Designing an antibody Fv against a transporter

An arginine on one of the target's helices meets both chains of the starting antibody at once, forming a salt bridge with the heavy chain and hydrogen bonds with the light. The target is a transporter, or possibly one domain of it, and the site around this arginine is mostly helical.

The target sequence is MTEQNTNPLHGVTLEQILNTLVQHYEWSGLAERIDIRCFKSDPSIKSSLTFLRKTPWAREKVEKLYVKLMRTKRPL

The starting Fv is VH: QITLKESGPTLVKPTQTLTLTCTFSGFSLSTIGIEVSWIRQPPGKALEWLALISWEDNKVNNPSLKSRLTVTKDTSKNQVVLTMTNMDPVDTATYYCARSVDIVSFEYWGQGTLVTVSS VL: DIQMTQSPSSLSTSVGDRVTITCRASQGISNFFAWYQQKPGKAPKLLIYEASTLQSGVASRFSGSGSGTDFTFTISSLQPEDVATYFCQQDLTVPYTFGQGTKLEIK

Predicted structure:
Amino acid sequence: MTEQNTNPLHGVTLEQILNTLVQHYEWSGLAERIDIRCFKSDPSIKSSLTFLRKTPWAREKVEKLYVKLMRTKRPL
Amino acid sequence: QITLKESGPTLVKPTQTLTLTCTFSGFSLSTIGIEVSWIRQPPGKALEWLALISWEDNKVNNPSLKSRLTVTKDTSKNQVVLTMTNMDPVDTATYYCARSVDIVSFEYWGQGTLVTVSS
Amino acid sequence: DIQMTQSPSSLSTSVGDRVTITCRASQGISNFFAWYQQKPGKAPKLLIYEASTLQSGVASRFSGSGSGTDFTFTISSLQPEDVATYFCQQDLTVPYTFGQGTKLEIK
Repeated sequence: MTEQNTNPLHGVTLEQILNTLVQHYEWSGLAERIDIRCFKSDPSIKSSLTFLRKTPWAREKVEKLYVKLMRTKRPL
Repeated sequence: QITLKESGPTLVKPTQTLTLTCTFSGFSLSTIGIEVSWIRQPPGKALEWLALISWEDNKVNNPSLKSRLTVTKDTSKNQVVLTMTNMDPVDTATYYCARSVDIVSFEYWGQGTLVTVSS
Repeated sequence: DIQMTQSPSSLSTSVGDRVTITCRASQGISNFFAWYQQKPGKAPKLLIYEASTLQSGVASRFSGSGSGTDFTFTISSLQPEDVATYFCQQDLTVPYTFGQGTKLEIK
């Protein structure tokens, strides 16, 4: 454990967050958990990043799911 | 219907090792996003989170107790097991197992089992 | 660790009254926050998660609000069956931590 804070979002870009979520949940699992059209209809990293950067409430949901996912992956 | 149930000894002597089993039904620990935690509550006091094990077999212990705790799972038996070494009278508490998934907090709890540590 | 501080520690009021309980986190936790009800001899029951989302099957007189560090739990009209201890919890980061509880009684 580094001396940095335990916030999983520290130093992580939105693109990294999205790639991690898609790897673990796949697009369909992500769409089940976060109800936004760009995850359901012709999903891609690029289109989803564009939407999330413009849409604070959606970005917040994505970041929260990432925080939930990553808190069990970090050794203590 | 989702259920969890704690089992194990109700009386333990100081210095002994406690082993508790959480047996559950209605879900699989291999299901994406699921975590099972152990949480205890001394009589009349606040809840204390102890440890969790995730669907990916990641294990996290409360740092204040981490050298004493081991959590494991047996997905084929629908069981999660907590081992806690060097028990002391201050560890007397009701021990719960509880499930969370994704952003939902602890939605399902076992009934709890009181463990008394006394010489 | 993130400390959760509830206020008040106990409260005695009448059926039909509005009840308000507050909880403060020692650092920002966004809305990774839940409220639980616990009756004697029973496991906690989840009432609210994500600070304001009512759990399925929970009466609509219960509500929650807040984000960041300051959170509020409200019972709009106290009923006899609401006598219990209420706990707040953060689940942003491990170790997950709980408030010390608020014991709610009826006069």

Numbering runs sequentially along each chain and follows no antibody scheme, and the arginine is target R71. Each trial makes one substitution in the current lead, the best design up to that point. All structures and binding outcomes here come from computation, and none has been measured.

Is binding better after heavy W55R, or not? It is predicted to be worse. The tryptophan, in CDR-H2, rests against target L69, and with arginine there the model cannot place the antibody reliably. A leucine surface probably suits a broad aromatic ring better than a flexible, charged side chain. The starting design remains the current lead.

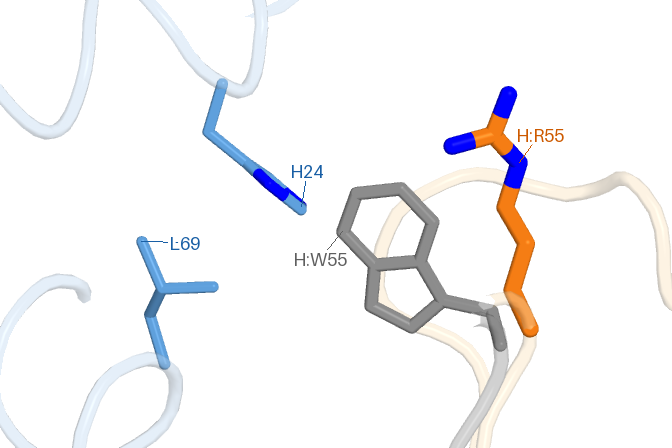
Heavy W55R is shown near target H24 and L69, with the old side chain in gray, the new one in orange and the target's residues in blue. Here and below, any dashes link polar atoms that lie close in one sampled model; the text follows the consensus of the predictions, so the two can differ.

Weaker or stronger: the binder with heavy D102Q? Weaker, by prediction. This CDR-H3 aspartate forms a salt bridge with target R33, hydrogen-bonds to target Y25 and lies against target L65. Glutamine leaves the binding arrangement uncertain. It is longer and neutral, and either difference could matter, so the aspartate stays.

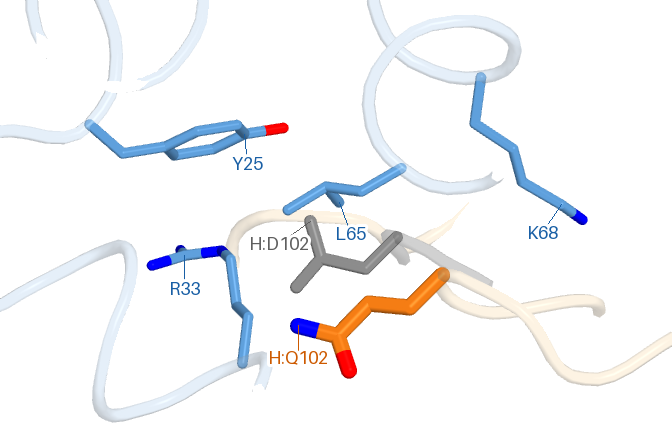
Heavy D102Q is shown with target Y25, R33, L65 and K68.

Does light N31D weaken the interaction with the target? No, the modelled interaction tightens. The asparagine in CDR-L1 hydrogen-bonds to target K64, and aspartate turns that contact into a salt bridge. The likely benefit is a negative charge beside the lysine with almost no change in shape. This variant becomes the current lead.

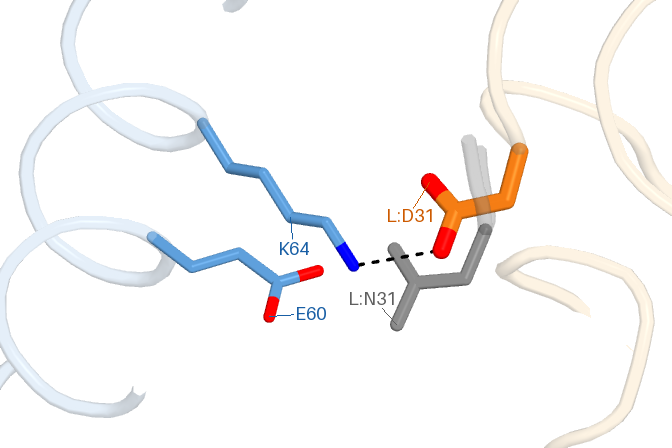
Light N31D is shown with target E60 and K64.

Does heavy D102S tend to improve binding or spoil it? It is predicted to spoil it badly. The aspartate's links to target Y25 and R33 give way to a complex too uncertain to read. Serine is short and uncharged, so it presumably cannot hold the arginine as a carboxylate does. The substitution is dropped.

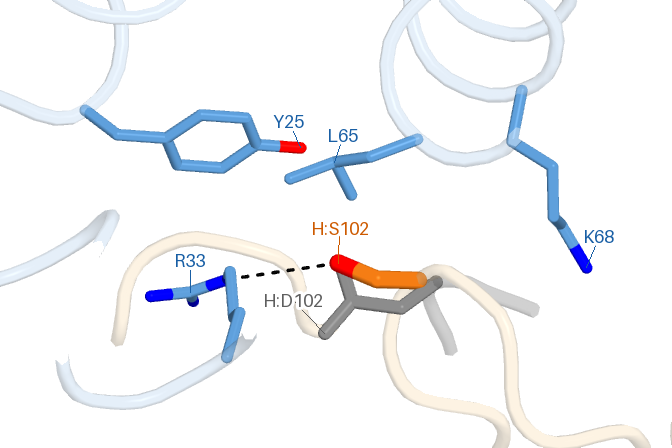
Heavy D102S appears among target Y25, R33, L65 and K68.

Is binding better after heavy N58D? Yes, far better in the prediction. The CDR-H2 asparagine only grazes target T72 and K73. Aspartate settles against both, with a hydrogen bond to the threonine and a salt bridge to the lysine. As at light 31, an acid seems to suit a neighbouring lysine better than an amide does. Heavy N58D joins light N31D in the current lead.

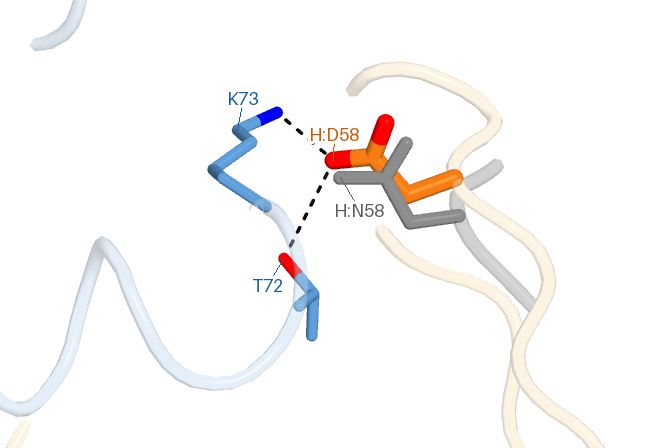
Heavy N58D is shown beside target T72 and K73.

Weaker or stronger with heavy E56A? Much weaker, the model says. This CDR-H2 glutamate leans on target H24, hydrogen-bonds to it and forms a salt bridge with target K73, whereas alanine merely brushes the lysine. Heavy D58 also loses its hydrogen bond to target T72, and heavy D102 its contact with target L65, which suggests that the glutamate helps seat the wider interface. It stays.

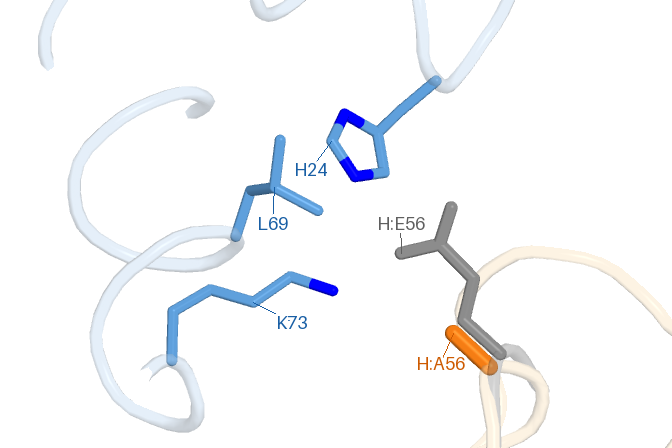
Heavy E56A is shown with target H24, L69 and K73.

Does heavy D102E weaken the interaction? Yes, predicted binding falls sharply. Glutamate keeps the charge, yet yields no dependable structure to compare with the aspartate's contacts at target Y25, R33 and L65. Charge alone appears insufficient, perhaps because an extra methylene puts the carboxylate out of position. The current lead is unchanged.

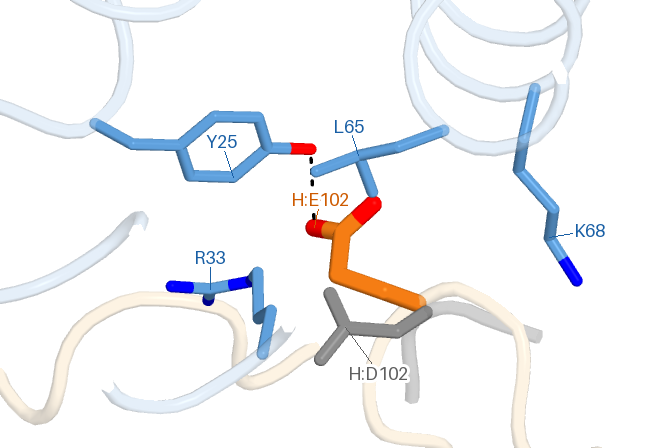
Heavy D102E is drawn alongside target Y25, R33, L65 and K68.

Would heavy D102Y improve binding or spoil it? The prediction is that it spoils it severely, and it is not kept. Tyrosine puts a large neutral ring where the aspartate fits among target Y25, R33 and L65, and the model finds no convincing way to dock it. Taken with glutamine, serine and glutamate, this points to a need for both a negative charge and a short reach.

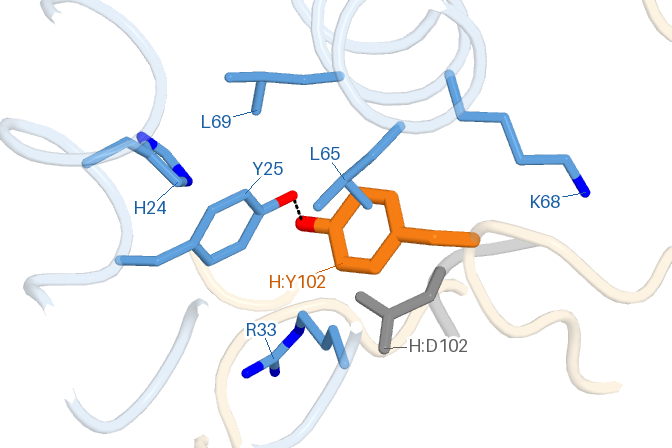
Heavy D102Y is shown with target H24, Y25, R33, L65, K68 and L69.

Is binding better after heavy E56D, or not? It is computed to be far worse. Aspartate retains the salt bridge to target K73 but loses both the hydrogen bond and the packing with target H24. Alanine also loses the histidine, so this position seems to need an acid long enough to reach both partners. Glutamate remains.

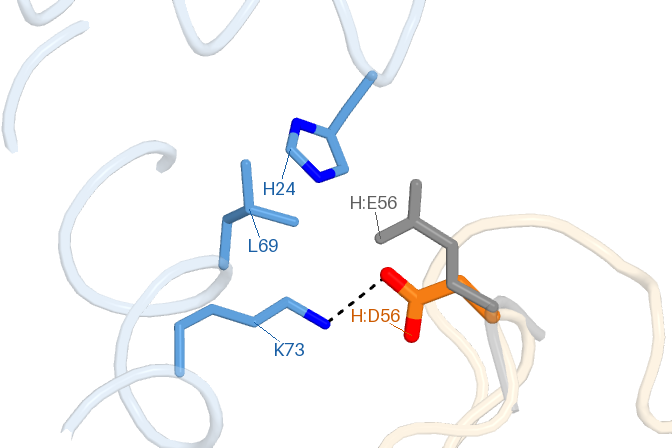
Heavy E56D appears with target H24, L69 and K73.

Weaker or stronger: the binder with light V94L? Stronger, as modelled. In the current lead, this CDR-L3 valine makes only glancing contact with target R71. Leucine nestles against both target R71 and L76, plausibly because its extra carbon spans the gap. Elsewhere, heavy I103 shifts from target K68 to K64, and heavy E35 loses its salt bridge to target R71. The leucine is carried forward.

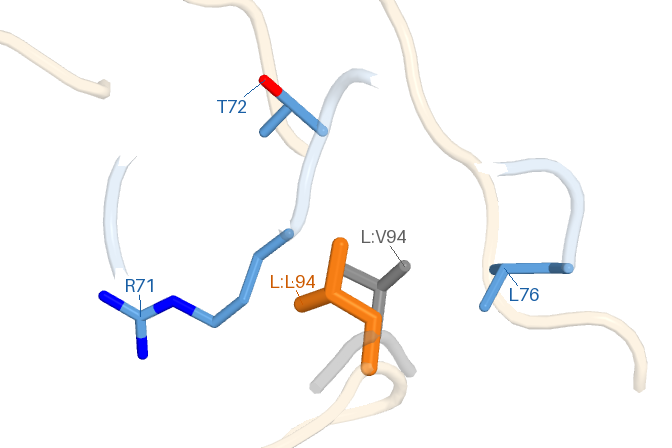
Light V94L is shown with target R71, T72 and L76.

Does heavy G33I weaken the interaction? Yes, and by a large predicted margin. The CDR-H1 glycine scarcely meets target Y25 and R33, yet with isoleucine the antibody's placement becomes unreliable. There may be no room for a branched side chain, or the loop may need glycine's backbone freedom. The current lead keeps its glycine.

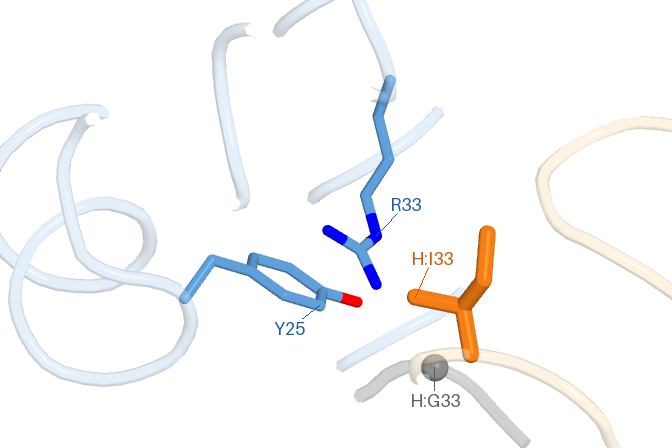
Heavy G33I is shown beside target Y25 and R33.

Does light T93Q tend to improve binding or spoil it? In the prediction, it seems to do neither. The CDR-L3 threonine has no consistent contact with the target, and glutamine only just reaches target R71. A position at the fringe probably gives either side chain little to do. The substitution is not adopted.

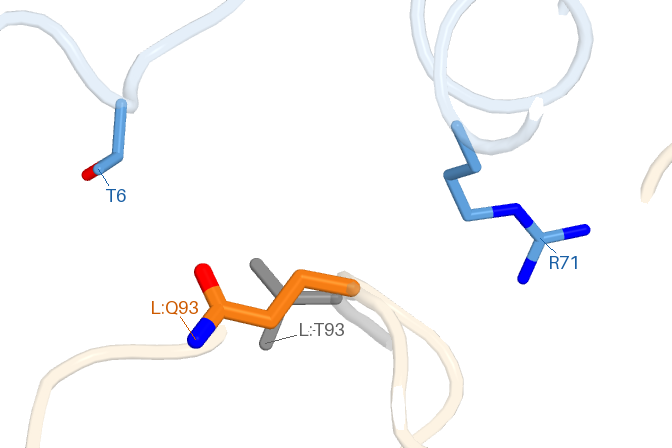
Light T93Q is shown with target T6 and R71.

Is binding better after heavy D58N? No, it is predicted to be worse. Asparagine keeps the hydrogen bond to target T72 but gives up the salt bridge to target K73 and the packing against both. Meanwhile heavy E35 switches from target K68 to R71, and heavy I103 and light F32 pick up target K68. The reversal supports the idea that charge matters at heavy 58, and aspartate stays.

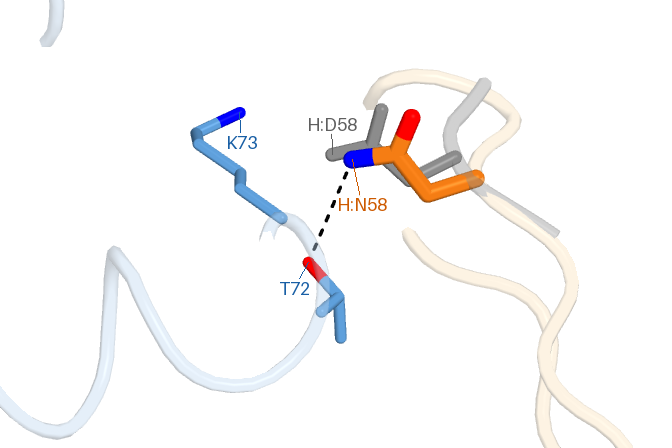
Heavy D58N is drawn next to target T72 and K73.

Weaker or stronger with heavy G33Y? Far weaker, according to the model. Glycine's faint contact with target Y25 and R33 is replaced by no trustworthy arrangement at all. An aromatic side chain thus fares like a branched one, consistent with either tight space or a backbone that needs glycine. The current lead stands.

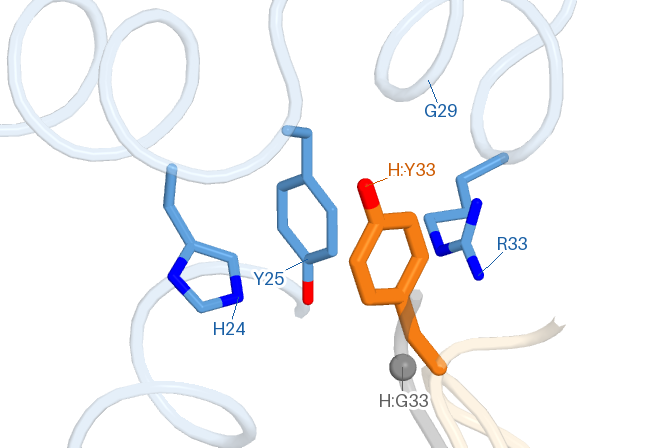
Heavy G33Y is shown with target H24, Y25, G29 and R33.

Does light L94Y weaken the interaction? Yes, the computed interaction is much weaker. Tyrosine still lies against target R71 but trades target L76 for T72, while heavy L52 loses its own contact with that threonine. Contacts around target K64, K68 and R71 also rearrange. The ring may be too bulky for a spot that valine underfills, and leucine is retained.

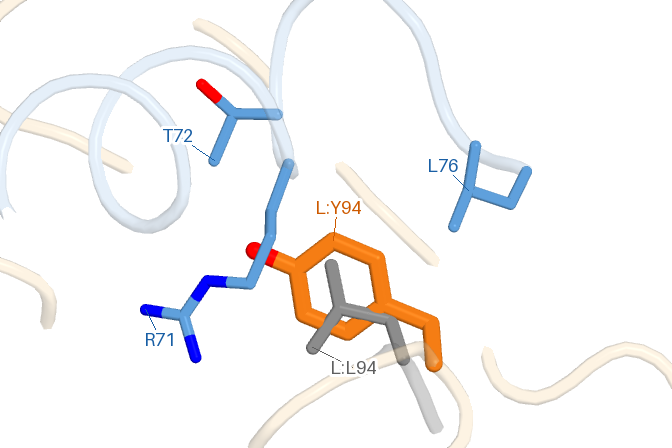
Light L94Y appears with target R71, T72 and L76.

Would light F32L improve binding or spoil it? Neither, it seems, as predicted binding is about the same. The CDR-L1 phenylalanine covers target K64 and V67, while leucine covers target K64 and K68. Light D91 moves its backbone hydrogen bond from target R71 to K68 and gains a salt bridge there, as heavy E35 moves its salt bridge the opposite way. These exchanges may roughly cancel, and phenylalanine stays.

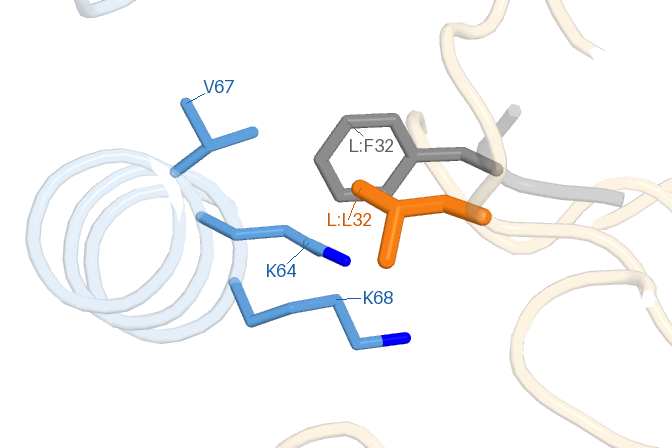
Light F32L is shown with target K64, V67 and K68.

Is binding better after light Y96L, or not? Better, yes, in the model. The CDR-L3 tyrosine presses against target R71 and hydrogen-bonds to it, whereas leucine hardly reaches it, so the local contacts do not explain the gain. Elsewhere, heavy E35 moves its salt bridge from target K68 to R71, and light F32 and D91 gain packing against target K68. The smaller side chain may let its neighbours settle more favorably, and it enters the current lead.

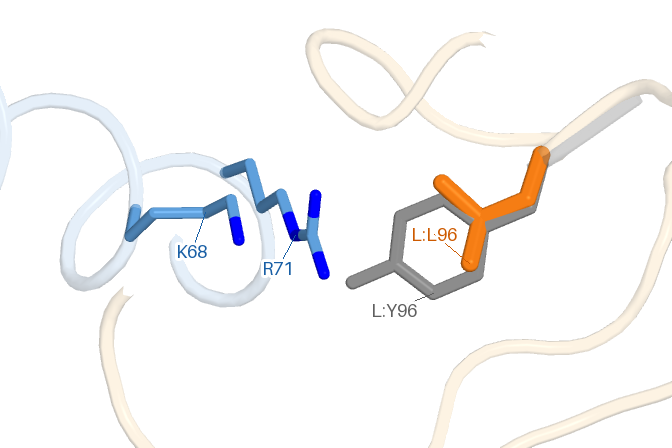
Light Y96L is shown beside target K68 and R71.

The best design overall carries heavy N58D with light N31D, V94L and Y96L. It is predicted to bind far better than the start, and its interface is modelled with confidence.

Its sequence is VH: QITLKESGPTLVKPTQTLTLTCTFSGFSLSTIGIEVSWIRQPPGKALEWLALISWEDDKVNNPSLKSRLTVTKDTSKNQVVLTMTNMDPVDTATYYCARSVDIVSFEYWGQGTLVTVSS VL: DIQMTQSPSSLSTSVGDRVTITCRASQGISDFFAWYQQKPGKAPKLLIYEASTLQSGVASRFSGSGSGTDFTFTISSLQPEDVATYFCQQDLTLPLTFGQGTKLEIK

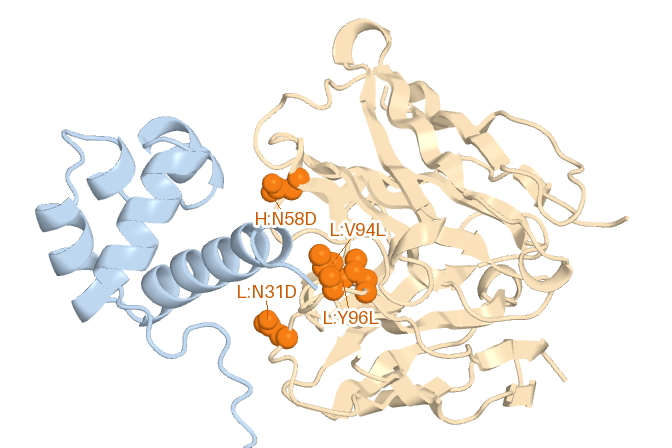
The whole final complex is shown with the target in pale blue, the binder in pale orange and the side chains that differ from the start as orange spheres.

Against this target, the predictions favor acids of well-matched length facing the lysines and arginines. They prefer aspartate at heavy 102 for target R33 and Y25, glutamate at heavy 56 to span target H24 and K73, and aspartate at heavy 58 for target T72 and K73. Aspartate at light 31 suits target K64, despite the like charge of target E60 nearby. Heavy E35, light E50 and light D91 add further modelled salt bridges, though no trial varies them.

Around those charges, the predictions favor tryptophan at heavy 55 on target L69, leucine at light 94 against target R71 and L76, and leucine over tyrosine at light 96. Light 32 accepts phenylalanine or leucine, and light 93 threonine or glutamine. They argue against bulk at heavy 33, arginine at heavy 55, tyrosine at light 94 and neutral replacements for the tested acids. At heavy 56 and 102, even exchanging one acid for the other carries a large predicted cost.